Substitutions in a nanobody against a TfoX N-terminal domain-containing protein

A phenylalanine on a loop was the most distinctive residue of this site, with side chains from the starting nanobody's framework and all three CDRs gathered around it. The target was a TfoX N-terminal domain-containing protein from Actinomycetes. All structures and outcomes described here were predicted by computation, and none was measured in an experiment.

Target sequence: MTYDEGLAQRIRERLGEQPAVTEKRMFGGLAFLLHGNMTVAVSDEEVVVRVGTDGSEQALARPEARPMDFTGRPMRGWVTVSGPALAEDAVLDHWITTAVAFADTLPPK

Starting nanobody: QLQLVESGGGLVQAGGSMRLSCAASRNSGIAYYGWHRQAPGKQRELVAKIGGDRPSYADSVKGRFTISRDNTKNTVYLQMNSLKVEDTAVYYCAALDIDTGEEYWGQGTQVTVSS

This is the structural model for those sequences.
Amino acid sequence: MTYDEGLAQRIRERLGEQPAVTEKRMFGGLAFLLHGNMTVAVSDEEVVVRVGTDGSEQALARPEARPMDFTGRPMRGWVTVSGPALAEDAVLDHWITTAVAFADTLPPK
Amino acid sequence: QLQLVESGGGLVQAGGSMRLSCAASRNSGIAYYGWHRQAPGKQRELVAKIGGDRPSYADSVKGRFTISRDNTKNTVYLQMNSLKVEDTAVYYCAALDIDTGEEYWGQGTQVTVSS
Repeated sequence: MTYDEGLAQRIRERLGEQPAVTEKRMFGGLAFLLHGNMTVAVSDEEVVVRVGTDGSEQALARPEARPMDFTGRPMRGWVTVSGPALAEDAVLDHWITTAVAFADTLPPK
Repeated sequence: QLQLVESGGGLVQAGGSMRLSCAASRNSGIAYYGWHRQAPGKQRELVAKIGGDRPSYADSVKGRFTISRDNTKNTVYLQMNSLKVEDTAVYYCAALDIDTGEEYWGQGTQVTVSS
């Protein structure tokens, strides 16, 4: 059981090589952390993006996003973004920018 | 903060079935539950995970193992059918709190499949 390594590499490139960005393999997926905070993760062919509770309405207005429902209930502050939509660089850029912007509001860990 | 307790392991003949249970002390904040296994001399591997109602399986167990959850009991199950000797391992229940990035692990339960 693995994650889309090509997508993970495209995410890695956009986050850049820097000490603040770390990676953690979890449950067959790959999580990216900014200053120790979960920011974005690749699971199978999807990406879960941390947008914060205040950012959820705007994020969910996009057609590629849906509520994160991995527990059978919506997890506020997170959205799931479809893998096919992320093939387009502009879409991936938008979501990485959104995730980083929210992560920058969190205290470092 | 989160405790996971596995049960249901033991000895079973090849071709047989066994169901593992994992009781969690809470369910709030948990994005995934998973079952990992570690055979002697091998690395721990994820064999099944479940987030919400969507399970995923390693190729080696697809069609034979089924992961499920009962949120009213905070319990996760692994139904193992058509067991093979190579399924012999210690099976660990694990959980992920996605907000904190913390992983929680049970102590493991031994499954031994005899020919």

Numbering ran sequentially along each chain and followed no antibody scheme. Every substitution was made in the binder, on the best design so far, called the incumbent.

Trial 1 made Y32→F/G52→K/I98→V. In CDR1, Y32 had touched target F27 and F70 and hydrogen-bonded to target S43. G52 in CDR2 had shared a backbone hydrogen bond with target F70, and I98 in CDR3 had rested against target M68, M75 and W78. The variant ranked worse than the start. K52 gained a salt bridge to target D69, but F32 lost the S43 bond, and V98 reached target W78 only through its backbone. The shorter valine may have underfilled its hydrophobic patch, though its effect was not isolated.

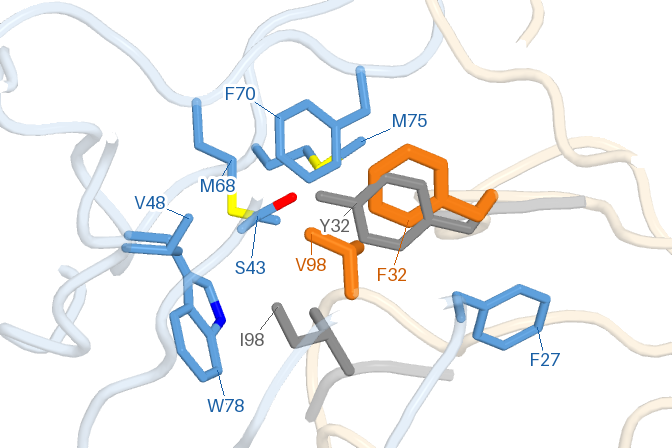
I98→V and Y32→F near target F27, S43, M68 and W78, with old side chains in gray, new ones in orange and target residues in blue. Each close-up shows one of several predicted models, with close polar atoms joined by dashes; some don't hold up in repeat predictions, and the text doesn't count them.

Trial 2 tested E103→Y in CDR3, where the glutamate had lain against target M26 and F27. Predicted binding was weaker. The tyrosine kept both contacts and added a hydrogen bond to the backbone of target F27, so the contacts did not explain the decline.

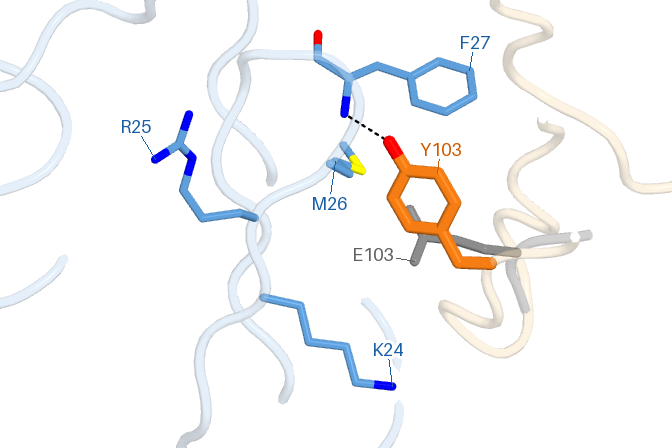
E103→Y beside target K24, M26 and F27.

Trial 3 paired G29→L/S56→L. G29 in CDR1 had grazed target M75, while S56 in CDR2 had sat against target M1. Predicted affinity decreased sharply. The nanobody could no longer be placed reliably on the target, and neither leucine could be singled out as the cause.

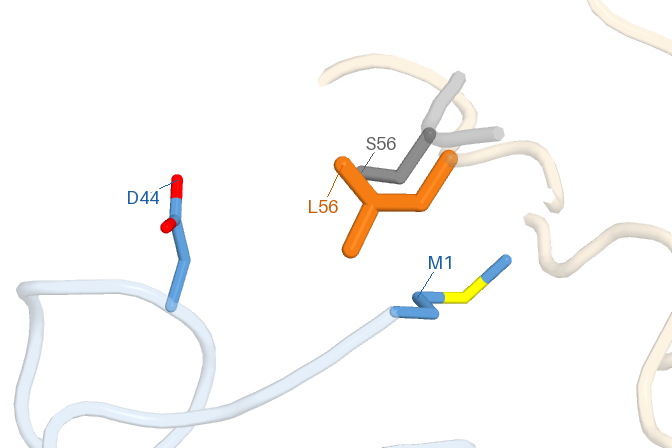
S56→L near target M1 and D44.

Trial 4 made L96→T at a CDR3 leucine that had packed against target M26 and F27. It ranked far worse, and no dependable binding pose emerged. Threonine is shorter and more polar than leucine, and probably could not cover these hydrophobic side chains.

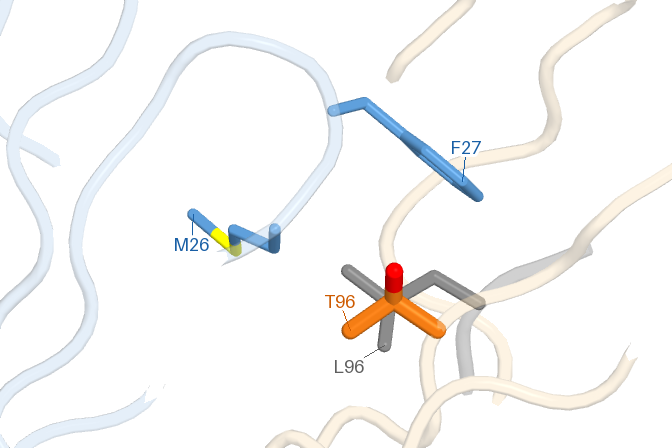
L96→T with target M26 and F27.

Trial 5 introduced G34→L/G52→L. G34 in CDR1 had only brushed target F27, and G52 had made the backbone bond to target F70. Predicted binding was much weaker, with the pose left uncertain. One or both positions may have lacked room for leucine.

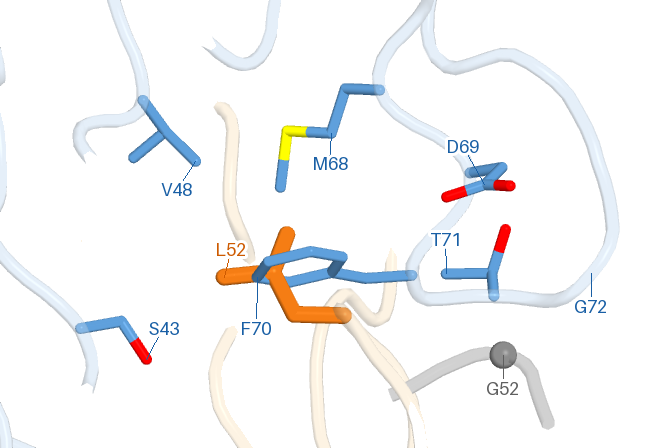
G52→L, laid onto the earlier design's pose, near target M68, D69 and F70.

Trial 6 took Y32→F alone, removing the hydroxyl that had bonded to target S43 from the ring beside target F27 and F70. The ranking was about the same, and the start remained the incumbent. F32 touched target F27 and M68. The hydroxyl therefore seemed dispensable, which pointed to the other substitutions as the likelier cost in trial 1.

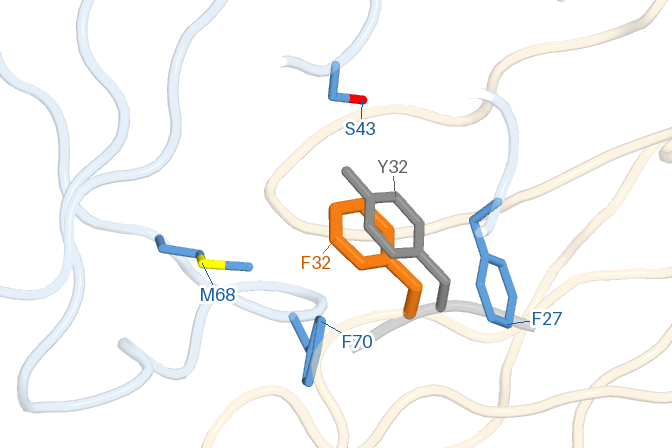
Y32→F among target F27, S43, M68 and F70.

Trial 7 made T100→E in CDR3, where the threonine had scarcely reached target K109. Predicted affinity increased, and the variant became the incumbent. E100 formed a salt bridge and a backbone hydrogen bond with that lysine, the last residue of the target sequence. Pairing opposite charges probably turned a marginal contact into a useful one.

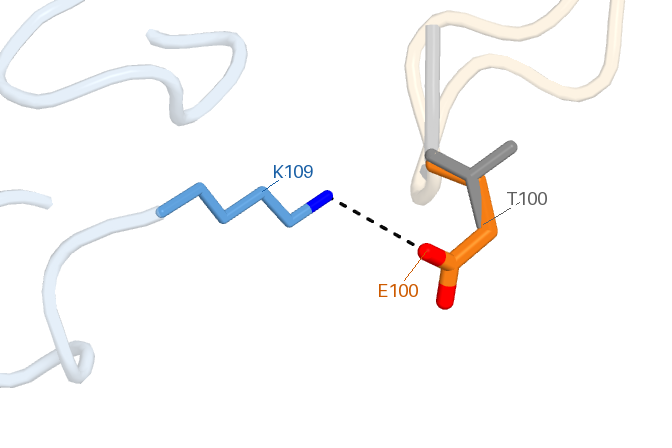
T100→E beside target K109.

Trial 8 combined Y32→T/G51→N/A95→V. Y32 had contacted target F27 and S43, while G51 in CDR2 and A95 in CDR3 had lightly touched target D69 and F27, respectively. The combination ranked far worse. T32 still met target F27 and N51 packed against target F70, but the S43 bond disappeared, as did salt bridges from binder D99 and E100 to target R50 and K109. Losing the aromatic ring or disturbing CDR3 could have contributed.

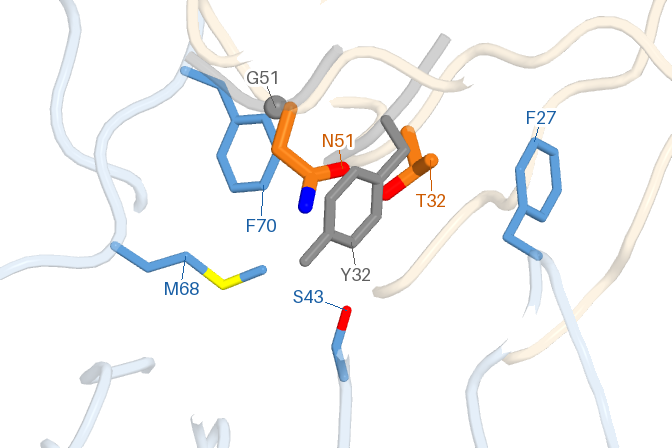
Y32→T and G51→N near target F27, S43, M68 and F70.

Trial 9 made G29→D/G101→S. G29 had skimmed target M75, and the backbone of G101 in CDR3 had hydrogen-bonded to target K24. Predicted binding was stronger, and both substitutions were carried forward. S101 packed against target M38 and hydrogen-bonded to its backbone, and binder L96 now reached the same methionine. Because D29 stayed peripheral, the serine was the more plausible contributor, although it was not tested alone.

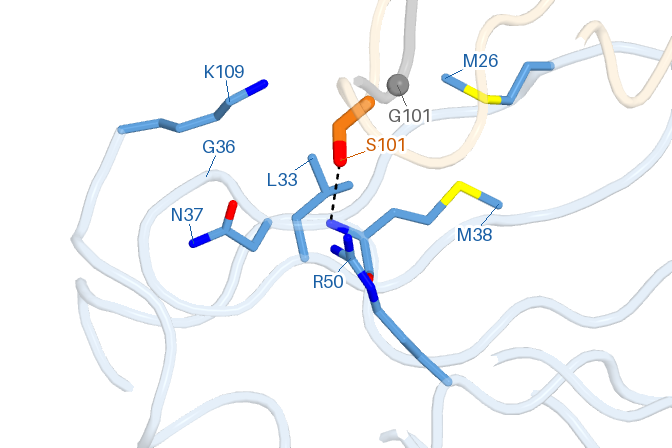
G101→S near target L33, N37 and M38.

Trial 10 tested A58→K/I98→L. A58 in CDR2 had been at the fringe of target M1, and I98 had contacted target M38, M68 and W78. Predicted affinity was essentially unchanged, so the incumbent stayed. K58 remained marginal, while L98 kept those contacts and added target M75. The patch appeared to accept either of these equally sized hydrophobic side chains.

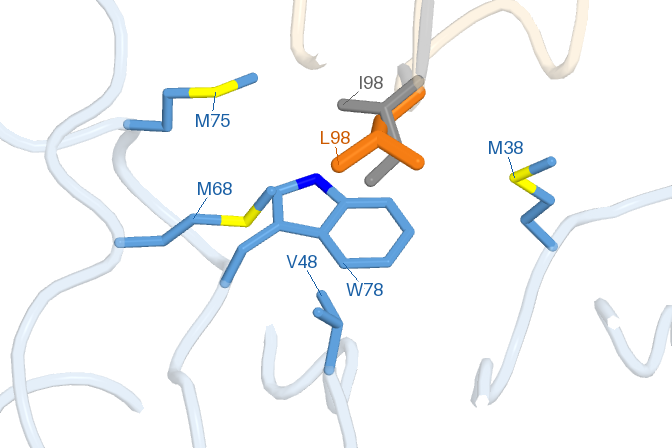
I98→L among target M38, M68, M75 and W78.

Trial 11 made G51→L, at a glycine that had just brushed target F70. This ranked worse. L51 packed against target M68 and binder A31 gained contact with target M75, so added contact was no guarantee of improvement. CDR2 may have depended on glycine's small size or backbone freedom here.

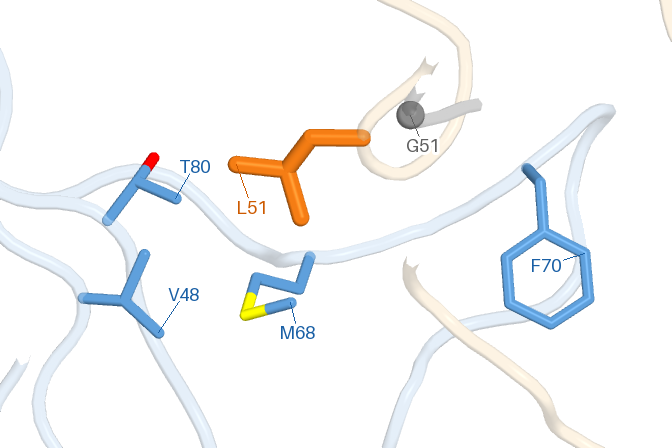
G51→L near target V48, M68 and F70.

Trial 12 introduced D29→H/G52→E/S101→T. D29 had lightly touched target M75, G52 had grazed target D69 and F70, and S101 had engaged target M38. Predicted affinity decreased. E52 made a salt bridge to target R66 and bonded to the backbone of target D69, while T101 kept the serine's contacts and added target L33. These apparent gains left the result unexplained.

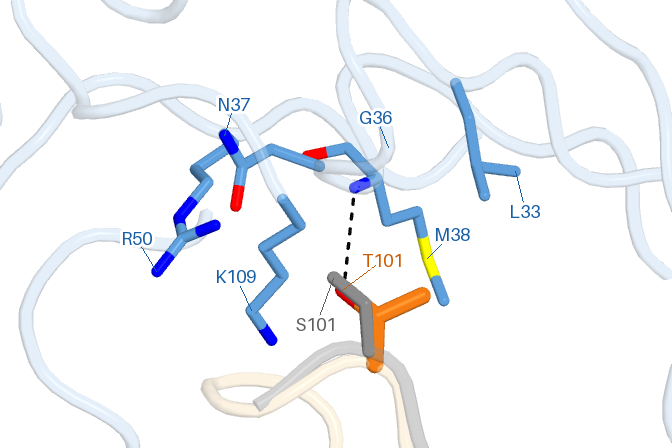
S101→T near target L33, N37 and M38.

Trial 13 paired Y57→M/E103→Y. Y57 in CDR2 had made slight contact with target M1, and E103 had rested on target F27. The pair ranked worse than the incumbent. M57 stayed peripheral, and Y103 covered target M26 and F27. The result agreed with trial 2, though a cost from M57 could not be excluded.

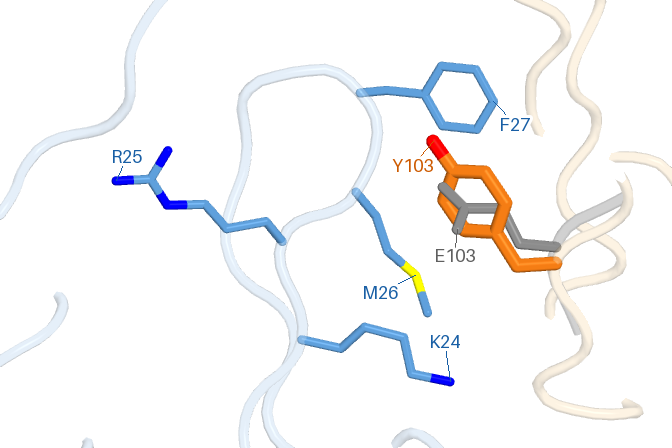
E103→Y alongside target K24, R25, M26 and F27.

Trial 14 made E100→T/E103→R, replacing the glutamates that had paired with target K109 and lain on target F27. Predicted binding was far weaker, and the complex had no reliable arrangement. The first substitution undid the gain of trial 7. The second put a positive charge near target K24 and R25, where repulsion may have added to the loss.

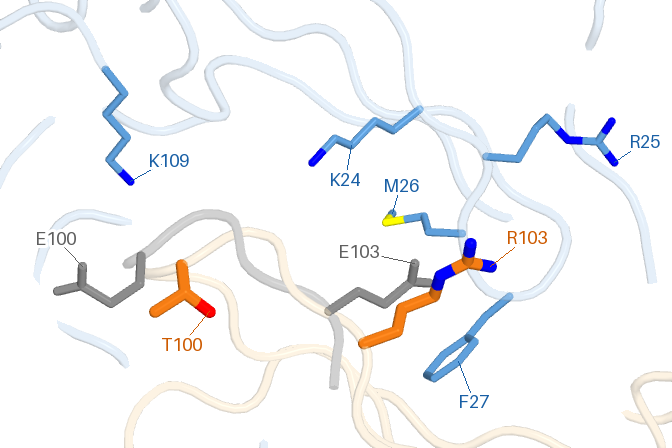
E103→R and E100→T with target K24, R25, F27 and K109.

Trial 15 combined G34→D/Y57→E/L96→I. G34 and Y57 had only grazed target F27 and M1, respectively, whereas L96 had packed against target M26, F27 and M38. A large decrease in predicted affinity followed. D34 bonded to the backbone of target F27, but binder L46 and K49 lost their packing on that residue. Binder S56 also left target M1, and I96 missed target M38. The aspartate may have disrupted the enclosure around the phenylalanine, but the three effects could not be separated.

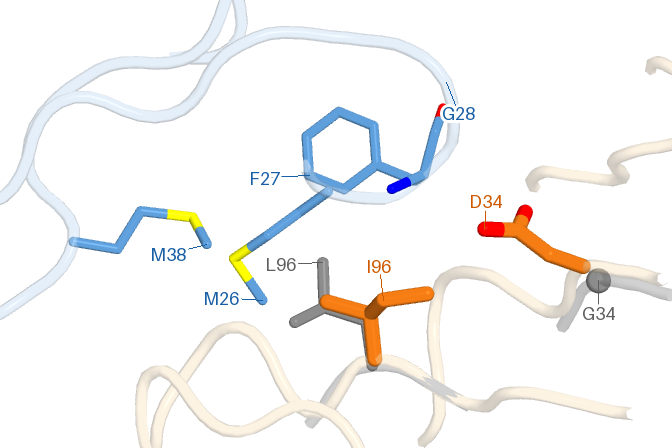
L96→I and G34→D around target M26, F27 and M38.

Trial 16 tested A31→W/S56→I. A31 in CDR1 had touched target F70, and S56 had touched target M1. The variant ranked far worse. W31 reached target A41, S43, V48 and M68, and I56 met target D44. Meanwhile, binder K49 lost target M1 and its bond to the backbone of target F27, and binder L96 lost target M38. The added bulk seemed to have shifted the interface at the expense of existing contacts.

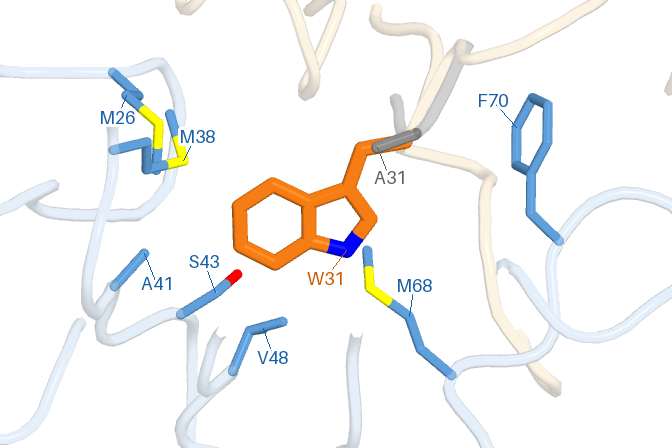
A31→W among target A41, S43, V48, M68 and F70.

Trial 17 made R54→G/I98→M/D99→N. R54 in CDR2 had formed a salt bridge with target E46 while lying near the like charge of target R66. I98 had contacted target M38, M68 and W78, and D99 had hydrogen-bonded to target W78 and, through its backbone, to target R50. Predicted binding was stronger, and all three entered the incumbent. M98 extended the packing to target V48 and M75, N99 kept the hydrogen bonds, and G54 made no stable contact. Framework R69 also engaged target T71. The flexible methionine may have filled the patch better, and removing the arginine may have eased repulsion, but neither was isolated.

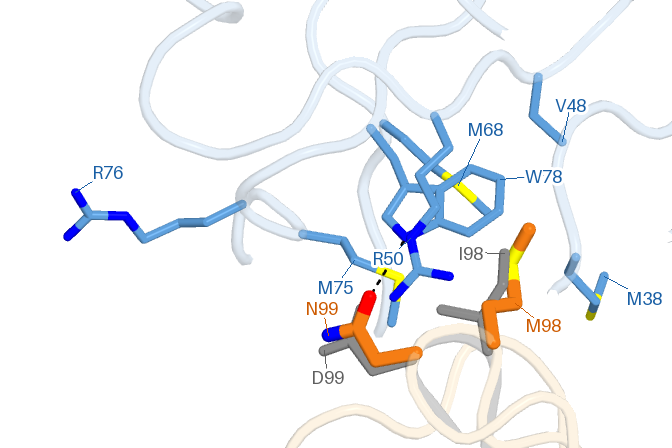
I98→M and D99→N with target M38, V48, R50, M68, M75 and W78.

Trial 18 made N99→L, at the asparagine that had bonded to target R50 and W78. It ranked worse. L99 lost those bonds and only brushed target R50. A polar side chain probably suited this position, since aspartate and asparagine can form hydrogen bonds that a leucine side chain cannot.

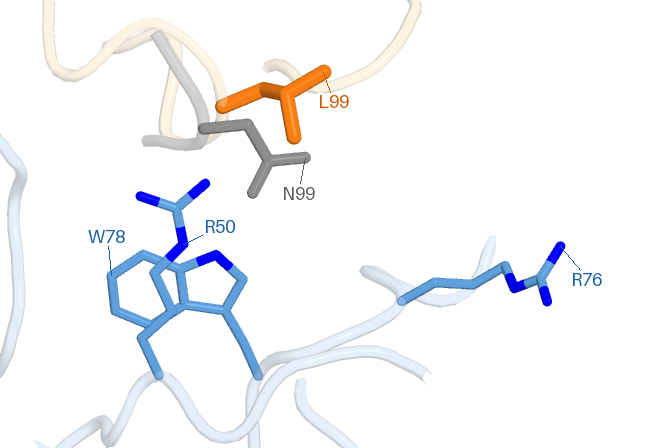
N99→L near target R50, R76 and W78.

The best design overall came from trial 17 and carried G29→D/R54→G/I98→M/D99→N/T100→E/G101→S. It ranked far better than the start, and its interface was predicted with confidence.

Final nanobody: QLQLVESGGGLVQAGGSMRLSCAASRNSDIAYYGWHRQAPGKQRELVAKIGGDGPSYADSVKGRFTISRDNTKNTVYLQMNSLKVEDTAVYYCAALDMNESEEYWGQGTQVTVSS

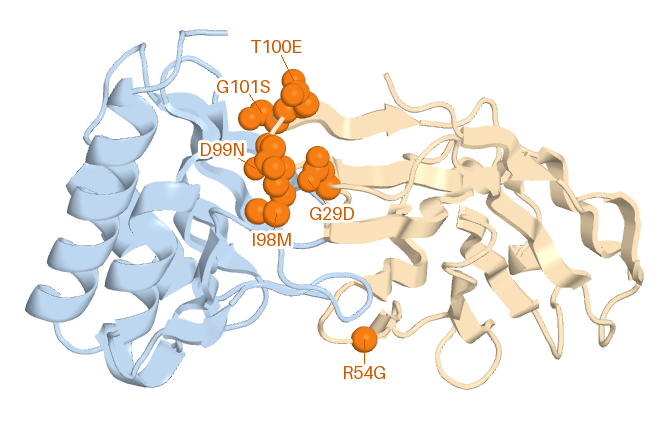
The whole final complex, with the target in pale blue, the binder in pale orange and side chains that differ from the start as orange spheres.

The predictions favored a binder that enclosed target F27, here with Y32, L46, K49, A94, L96 and E103, and with K49 also bonding to its backbone. Leucine was strongly preferred to threonine at binder position 96, either tyrosine or phenylalanine served at 32, and glutamate was preferred to tyrosine at 103. Elsewhere in CDR3, they favored a sizeable hydrophobic side chain at 98 for the patch around target M38, M68 and W78, a polar hydrogen-bonding residue at 99, and glutamate at 100 opposite target K109. Methionine at 98 and serine at 101 were supported only as parts of combined substitutions.

The predictions disfavored leucine at binder positions 51 and 99. Designs also ranked worse when they replaced the glycines at 34 or 52, added bulk at 31 or 56, or put arginine at 103, although those changes were always accompanied by others. New contacts alone were a poor guide, and the favored designs added theirs while preserving the packing around target F27.